The starting design was a helical minibinder of 83 residues, set against a DUF6166 domain-containing protein from Paraglaciecola. Every structure and outcome described here was predicted by computation, and none has been tested at the bench.

Target sequence: MKILLRKVEGANVALVKQDELSIPEILPTRYDLFQYRGGFSWGYKGSGVKNLGYAIAARMLEDEADISVTAMNLVENILSNLDGEREHTLSHATLKDAILQA

Starting binder: SEQEEEIERLELIVRLLRKGIRESKRARKRQKREIRKALRLASPEERAALKKYGRGYKAFLKLQLRWYKEALRRYKRALRAAQ

Folding the sequences together gives this model.
Amino acid sequence: MKILLRKVEGANVALVKQDELSIPEILPTRYDLFQYRGGFSWGYKGSGVKNLGYAIAARMLEDEADISVTAMNLVENILSNLDGEREHTLSHATLKDAILQA
Amino acid sequence: SEQEEEIERLELIVRLLRKGIRESKRARKRQKREIRKALRLASPEERAALKKYGRGYKAFLKLQLRWYKEALRRYKRALRAAQ
Repeated sequence: MKILLRKVEGANVALVKQDELSIPEILPTRYDLFQYRGGFSWGYKGSGVKNLGYAIAARMLEDEADISVTAMNLVENILSNLDGEREHTLSHATLKDAILQA
Repeated sequence: SEQEEEIERLELIVRLLRKGIRESKRARKRQKREIRKALRLASPEERAALKKYGRGYKAFLKLQLRWYKEALRRYKRALRAAQ
């Protein structure tokens, strides 16, 4: 699984590519988990980046028990440190490492 | 045989592309509904960002559907040639 962070007509779009044979799918926003309705961001600490962290965490976890902790680890350890003006591809290994860092 | 295996591979690819087209159309309908629901609840600060997100997402889905349709035409031609 990979997360694709893309710029489409000036908008930030997040997609999921499940495997090499799959086509990128929409990463849905999770407004039920984090109530910021402004879409996604990366490269700083703020509501758009937290929104993205929750959406990724919800996609990676089968159980919802640790979604908030996982989302905040993603924000702190990778998403806020990305270049916010560039596109990115986040591999499963990169995401897993960011989650496990204390 | 190698020819039979190639035909089966091409048939699988055509089926997957047709599935992708259906799924892309459904995703567009879902996205429209979700954006409308979110706009009803959005604060003034959120509305501009949400509308921009919705436009970018729509543009991506149109491009994805076009890529699926073009690929489907190519693989259907290849399947006919192999038969």

The binder's second helix made most of the contacts, lying across the target's strands and loops. At one end, its Glu46 touched target Tyr36 and Arg37 and hydrogen-bonded to the Arg37 backbone. In the middle, binder Tyr53 met target Thr29, Gly39 and Phe40, while binder Phe60 covered target Val8 and Leu15. At the other end, binder Tyr68 rested on target Ile23.

The first mutant had histidine in place of binder Gln64, which touched target Ile23 and hydrogen-bonded to the backbone of Pro24. The calculation had no clear preference, so the starting design remained the running best. Histidine lay against Pro24 without the hydrogen bond, while binder Leu17 reached target Ile23 and binder Ala38 reached target Arg37. These gains may have offset the losses.

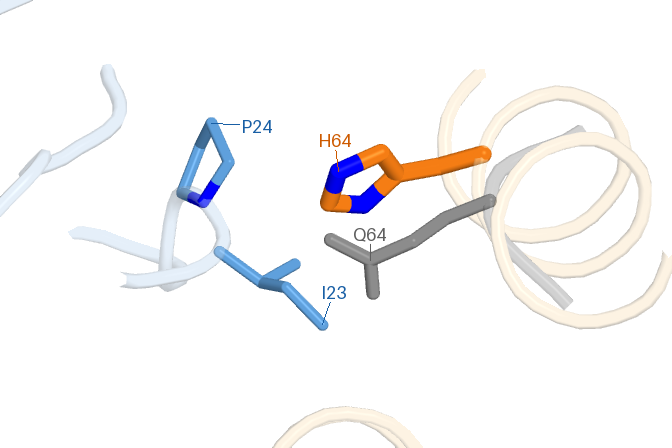
Histidine (orange) in place of binder Gln64 (gray), with target Ile23 and Pro24 in blue. Only one of the repeated predictions is pictured each time, with dashes for its possible hydrogen bonds; the discussion ignores those that don't recur across predictions.

Glycine was next put in place of binder Ala49, which sat against target Gly38. This mutant was favored by the calculation and became the running best. Gly49 only grazed Gly38, but binder Leu50 now met target Arg37, and binder Tyr57 met target Ala14. Losing the methyl group may have let the helix settle differently against the target loop.

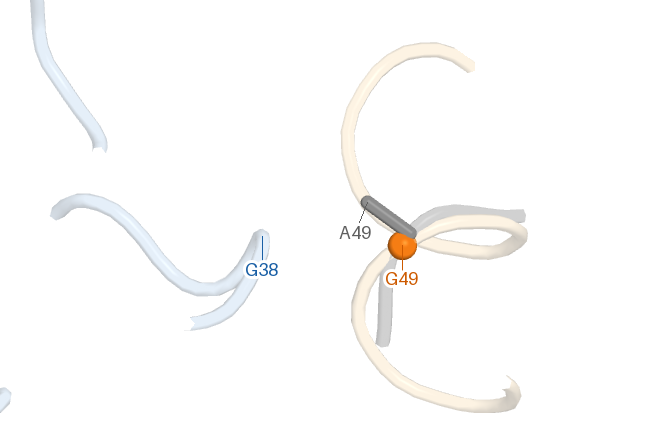
Glycine in place of binder Ala49, beside target Gly38.

Binder Tyr57 now touched target Val13, Ala14 and Ile26 and hydrogen-bonded to the Ala14 backbone. Tryptophan in place of Tyr57 was disfavored. The binder could not be placed reliably, leaving no new contacts to read. The larger, rigid indole may have fitted poorly beside the target strand.

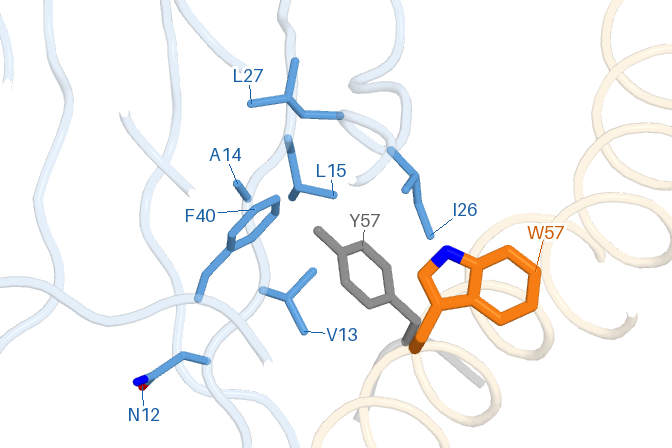
Tryptophan in place of binder Tyr57, near target Val13, Ala14 and Ile26.

Another mutant carried phenylalanine in place of Ala42, which lay in the loop between the binder's helices and touched target Arg37. The calculation strongly disfavored it and gave no dependable bound arrangement. There was probably too little room for a ring so close to Arg37.

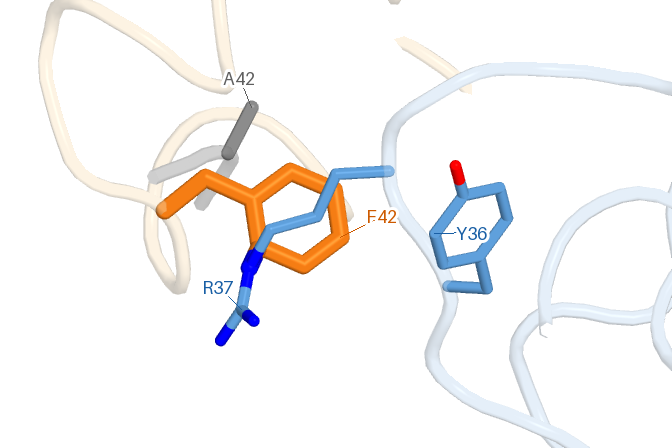
Phenylalanine in place of binder Ala42, with target Tyr36 and Arg37.

Isoleucine was tried in place of binder Gln64, whose contact in the running best was its hydrogen bond to the target's Pro24 backbone. The edit was disfavored, and the binder's position became uncertain. Histidine had given up the same bond without penalty, so isoleucine's branched shape or wholly nonpolar character seemed a likelier cause than the missing bond alone.

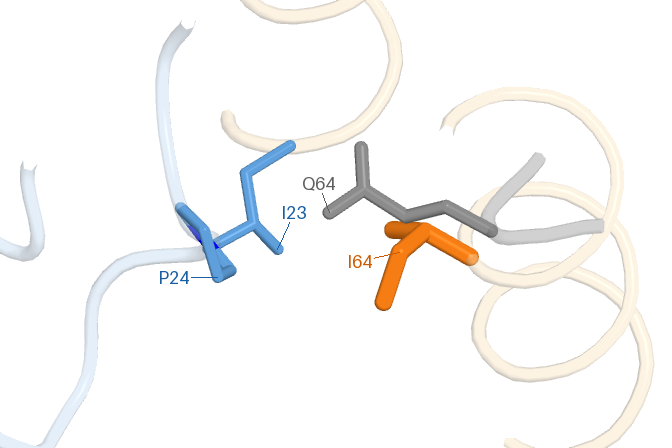
Isoleucine in place of binder Gln64, with target Ile23 and Pro24.

On the binder's first helix, valine went in place of Gln31, which leaned on target Ile26. The mutant was neither favored nor disfavored, and glutamine was retained. Valine touched Ile26 as well, suggesting that this contact had no particular need of an amide.

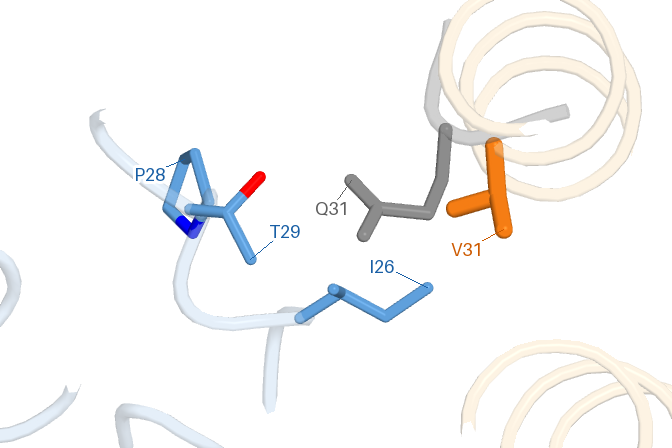
Valine in place of binder Gln31, near target Ile26, Pro28 and Thr29.

Binder Gly56, on the second helix, made only glancing contact with target Val8, Ala11 and Val13. With tyrosine in place of Gly56, the design was strongly disfavored. No trustworthy complex emerged. The helix probably ran too close to the target strands here to admit an aromatic side chain.

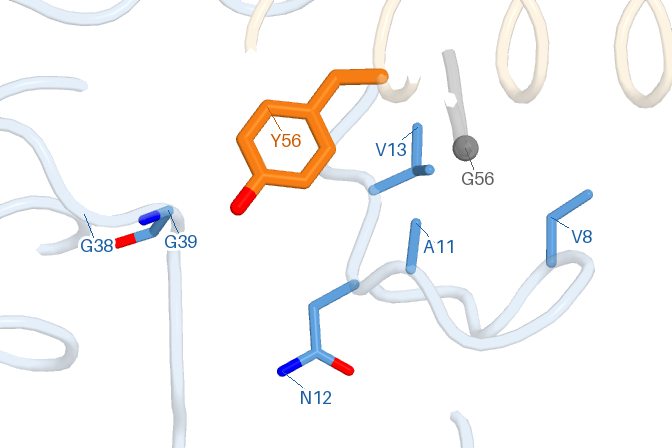
Tyrosine in place of binder Gly56, facing target Val8, Ala11 and Val13.

The next mutant had arginine in place of binder Tyr57, the residue spanning target Val13, Ala14 and Ile26. The calculation favored it, and Arg57 joined Gly49 in the running best. Arginine kept the Val13 and Ile26 contacts but gave up Ala14 and its hydrogen bond. Elsewhere, binder Glu23 reached target Ile23, and binder Gln31 left target Ile26. Arginine's flexible hydrocarbon stem may have followed this nonpolar surface more easily than either aromatic side chain.

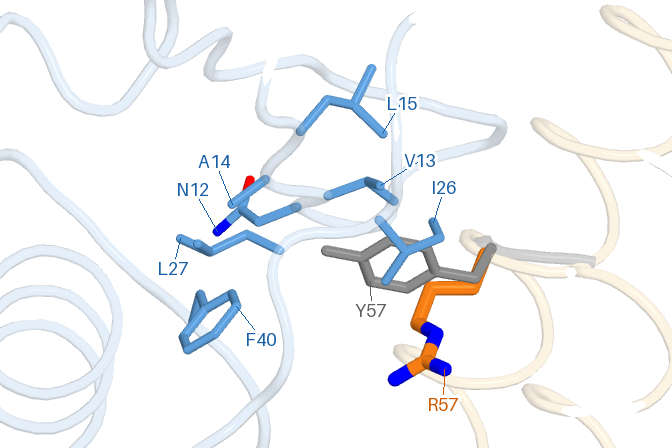
Arginine in place of binder Tyr57, near target Val13, Ala14 and Ile26.

Tyrosine was then put in place of Leu50, which lay early in the binder's second helix against target Arg37. This edit was heavily disfavored, with no reliable placement of the binder. Aromatic rings can stack well on arginine, but here the added bulk probably outweighed any such benefit.

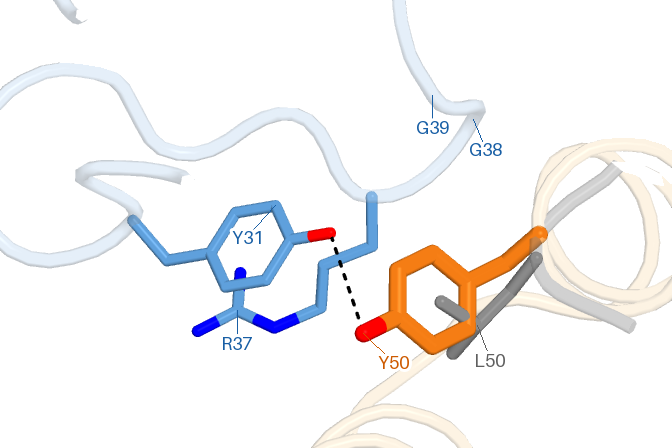
Tyrosine in place of binder Leu50, with target Tyr31, Arg37 and Gly38.

Farther along that helix, leucine went in place of binder Tyr68, which rested on target Ile23. The mutant was strongly favored and became the running best. Leucine still touched Ile23, while binder Glu23 lost its contact there and binder Gln31 regained target Ile26. A compact aliphatic side chain may have matched isoleucine better than a phenol did, although the contacts alone did not explain so large a gain.

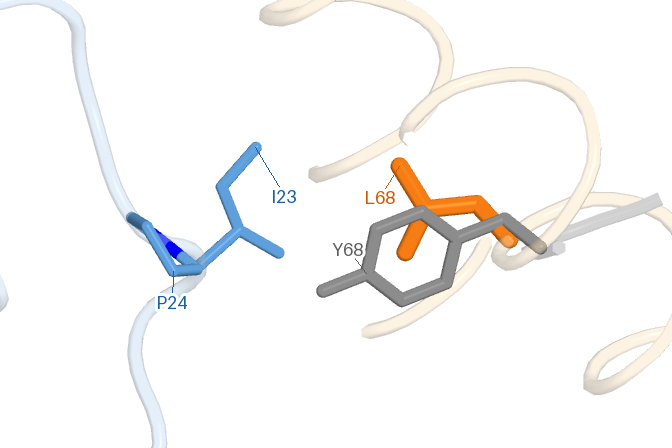
Leucine in place of binder Tyr68, with target Ile23 and Pro24.

Binder Leu50 still lay against target Arg37. Alanine in place of Leu50 was favored by the calculation and was carried forward. It only brushed target Arg37 and Gly38, so the design improved even as this contact grew lighter. Together with the tyrosine result, this suggested that a small side chain let the helix approach the loop with less crowding.

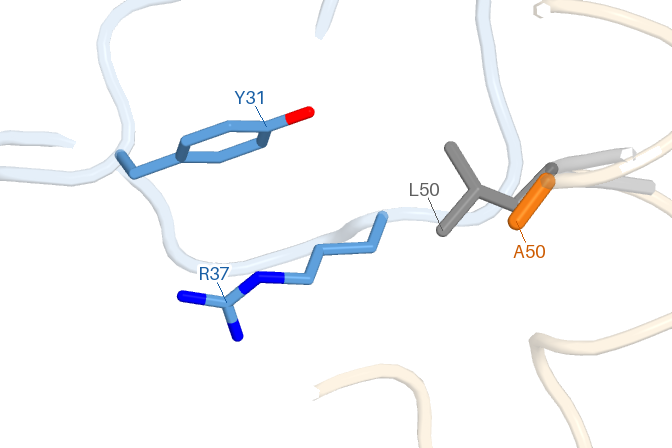
Alanine in place of binder Leu50, with target Tyr31 and Arg37.

Methionine was tried in place of binder Gly56, which still skimmed target Val8, Ala11 and Val13. The calculation strongly disfavored the mutant and left its bound geometry unresolved. A flexible chain had now fared as poorly as a rigid ring, pointing to lack of space as the likely cause.

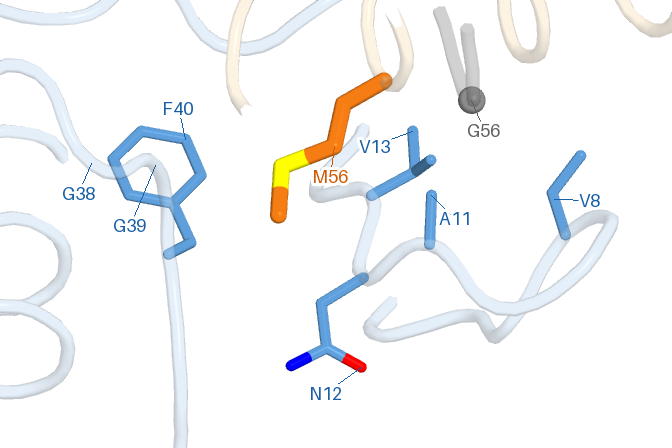
Methionine in place of binder Gly56, facing target Val8, Ala11 and Val13.

In the binder's loop, glutamine went in place of Ala42, by now only in faint contact with target Arg37. This was strongly disfavored. Glutamine made fuller contact with Arg37, but binder Leu41 lost its own. The longer side chain may have displaced a more useful neighbor, in keeping with the crowding inferred for phenylalanine.

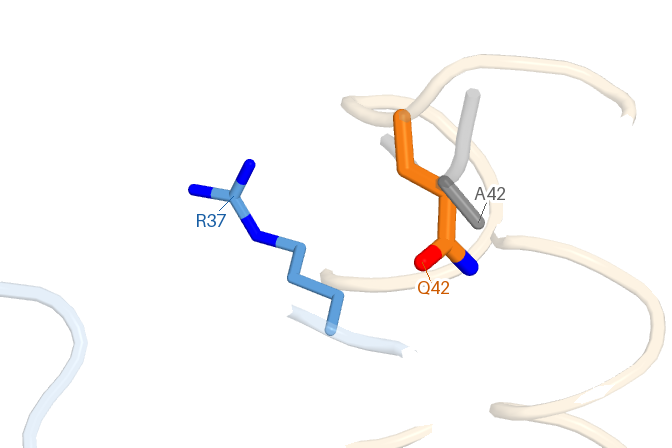
Glutamine in place of binder Ala42, beside target Arg37.

Another mutant had glycine in place of binder Glu46, which touched target Tyr36 and Arg37 and hydrogen-bonded to the Arg37 backbone. It was disfavored by a wide margin, and the binder could not be positioned with confidence. Removing the side chain probably cost an anchor, and glycine may also have loosened the start of the helix.

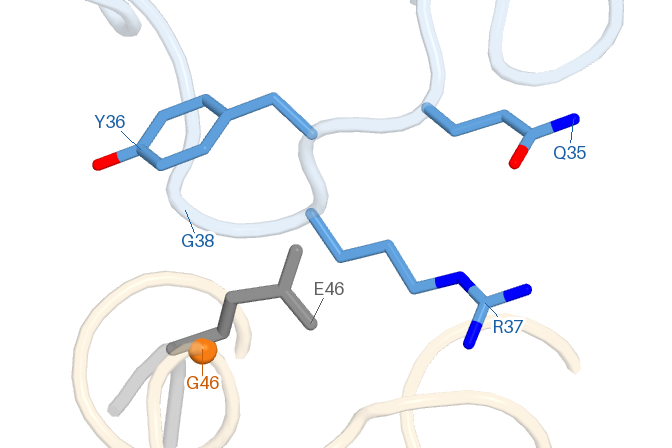
Glycine in place of binder Glu46, with target Gln35, Tyr36, Arg37 and Gly38.

Serine was put in place of binder Gly49, which lightly touched target Arg37 and Gly38. The calculation rated the two about equally, and glycine stayed. Serine sat against Gly38 much as alanine had, so size alone did not account for glycine's earlier advantage. Its hydroxyl may have suited the polar loop backbone better than a bare methyl group.

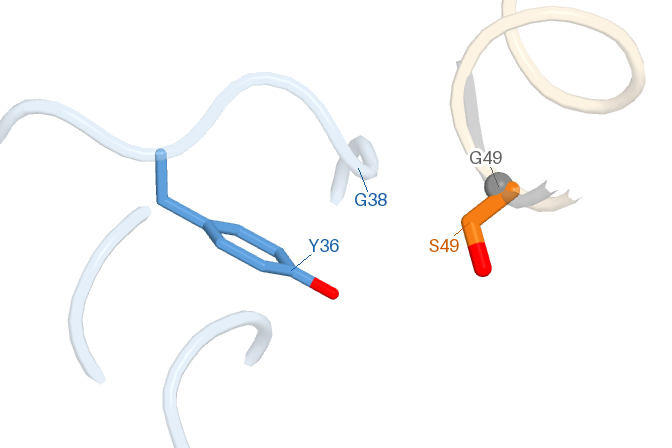
Serine in place of binder Gly49, with target Tyr36 and Gly38.

At the same site beside target Arg37 and Gly38, tyrosine went in place of binder Gly49. The mutant was strongly disfavored and yielded no credible arrangement of the two proteins. A gap that admitted serine apparently could not hold a ring.

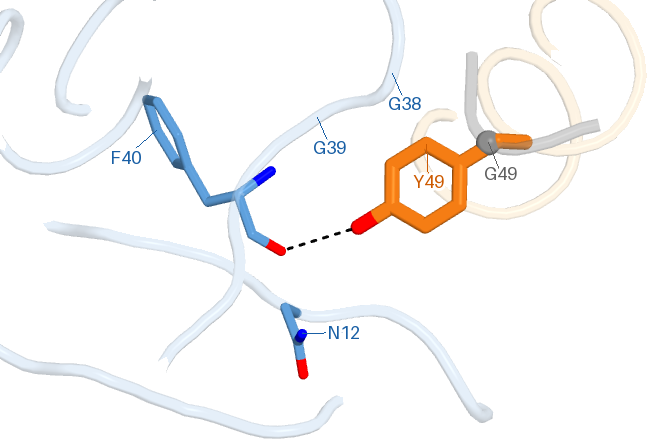
Tyrosine in place of binder Gly49, near target Asn12, Gly38, Gly39 and Phe40.

Tyrosine in place of binder Leu68 restored the original residue opposite target Ile23. The calculation disfavored it, and leucine was kept. Tyrosine touched Ile23, and binder Glu23 once more did so too. The preference for leucine thus held with Ala50 present, and probably reflected quality of fit more than extent of contact.

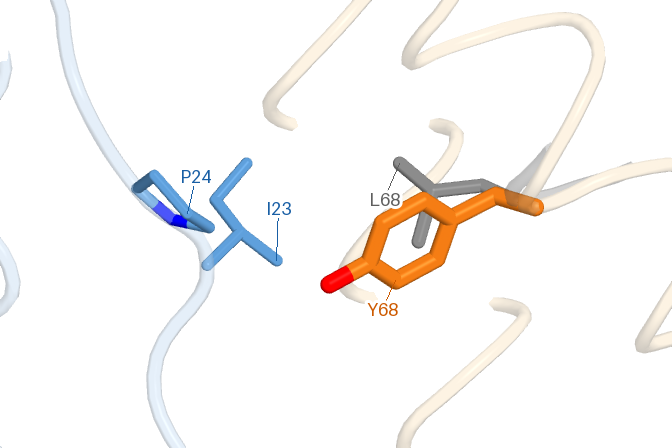
Tyrosine in place of binder Leu68, with target Ile23 and Pro24.

The best design overall carried glycine in place of Ala49, alanine in place of Leu50, arginine in place of Tyr57 and leucine in place of Tyr68. It was strongly favored over the start, and its interface was predicted with confidence.

Final binder: SEQEEEIERLELIVRLLRKGIRESKRARKRQKREIRKALRLASPEERAGAKKYGRGRKAFLKLQLRWLKEALRRYKRALRAAQ

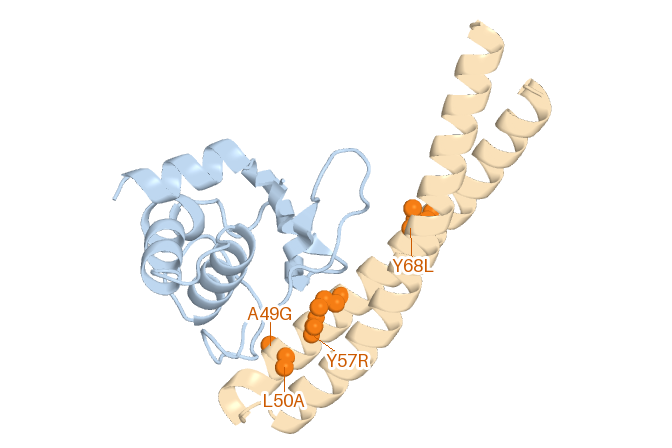
The final complex, with the target in pale blue, the binder in pale orange and the side chains that differ from the start as orange spheres.

The predictions favored a binder that laid nonpolar side chains on the target's nonpolar surface: Phe60 on target Val8, Leu15 and Ile26, Leu61 on target Ile26, Leu16 on target Leu21, and Leu68, in preference to tyrosine, on target Ile23. Binder Tyr53 covered target Thr29, Gly39 and Phe40, and binder Leu41 lay against target Arg37. Of these binder positions only 68 was varied, so the roles of the others were inferred from the modelled structure. Polar side chains reached the target's backbone, with binder Glu46, Lys52 and Gln64 hydrogen-bonding to target Arg37, Gly10 and Pro24, respectively. At binder position 57, flexible arginine was preferred to tyrosine, while position 31 accepted glutamine or valine.

Where the two chains ran close, the predictions favored small binder residues: alanine at 42 and 50, glycine or serine at 49, and glycine at 56. The edits they disfavored most were added bulk at these four sites and removal of the Glu46 side chain, followed by tryptophan at 57, isoleucine at 64 and a return to tyrosine at 68.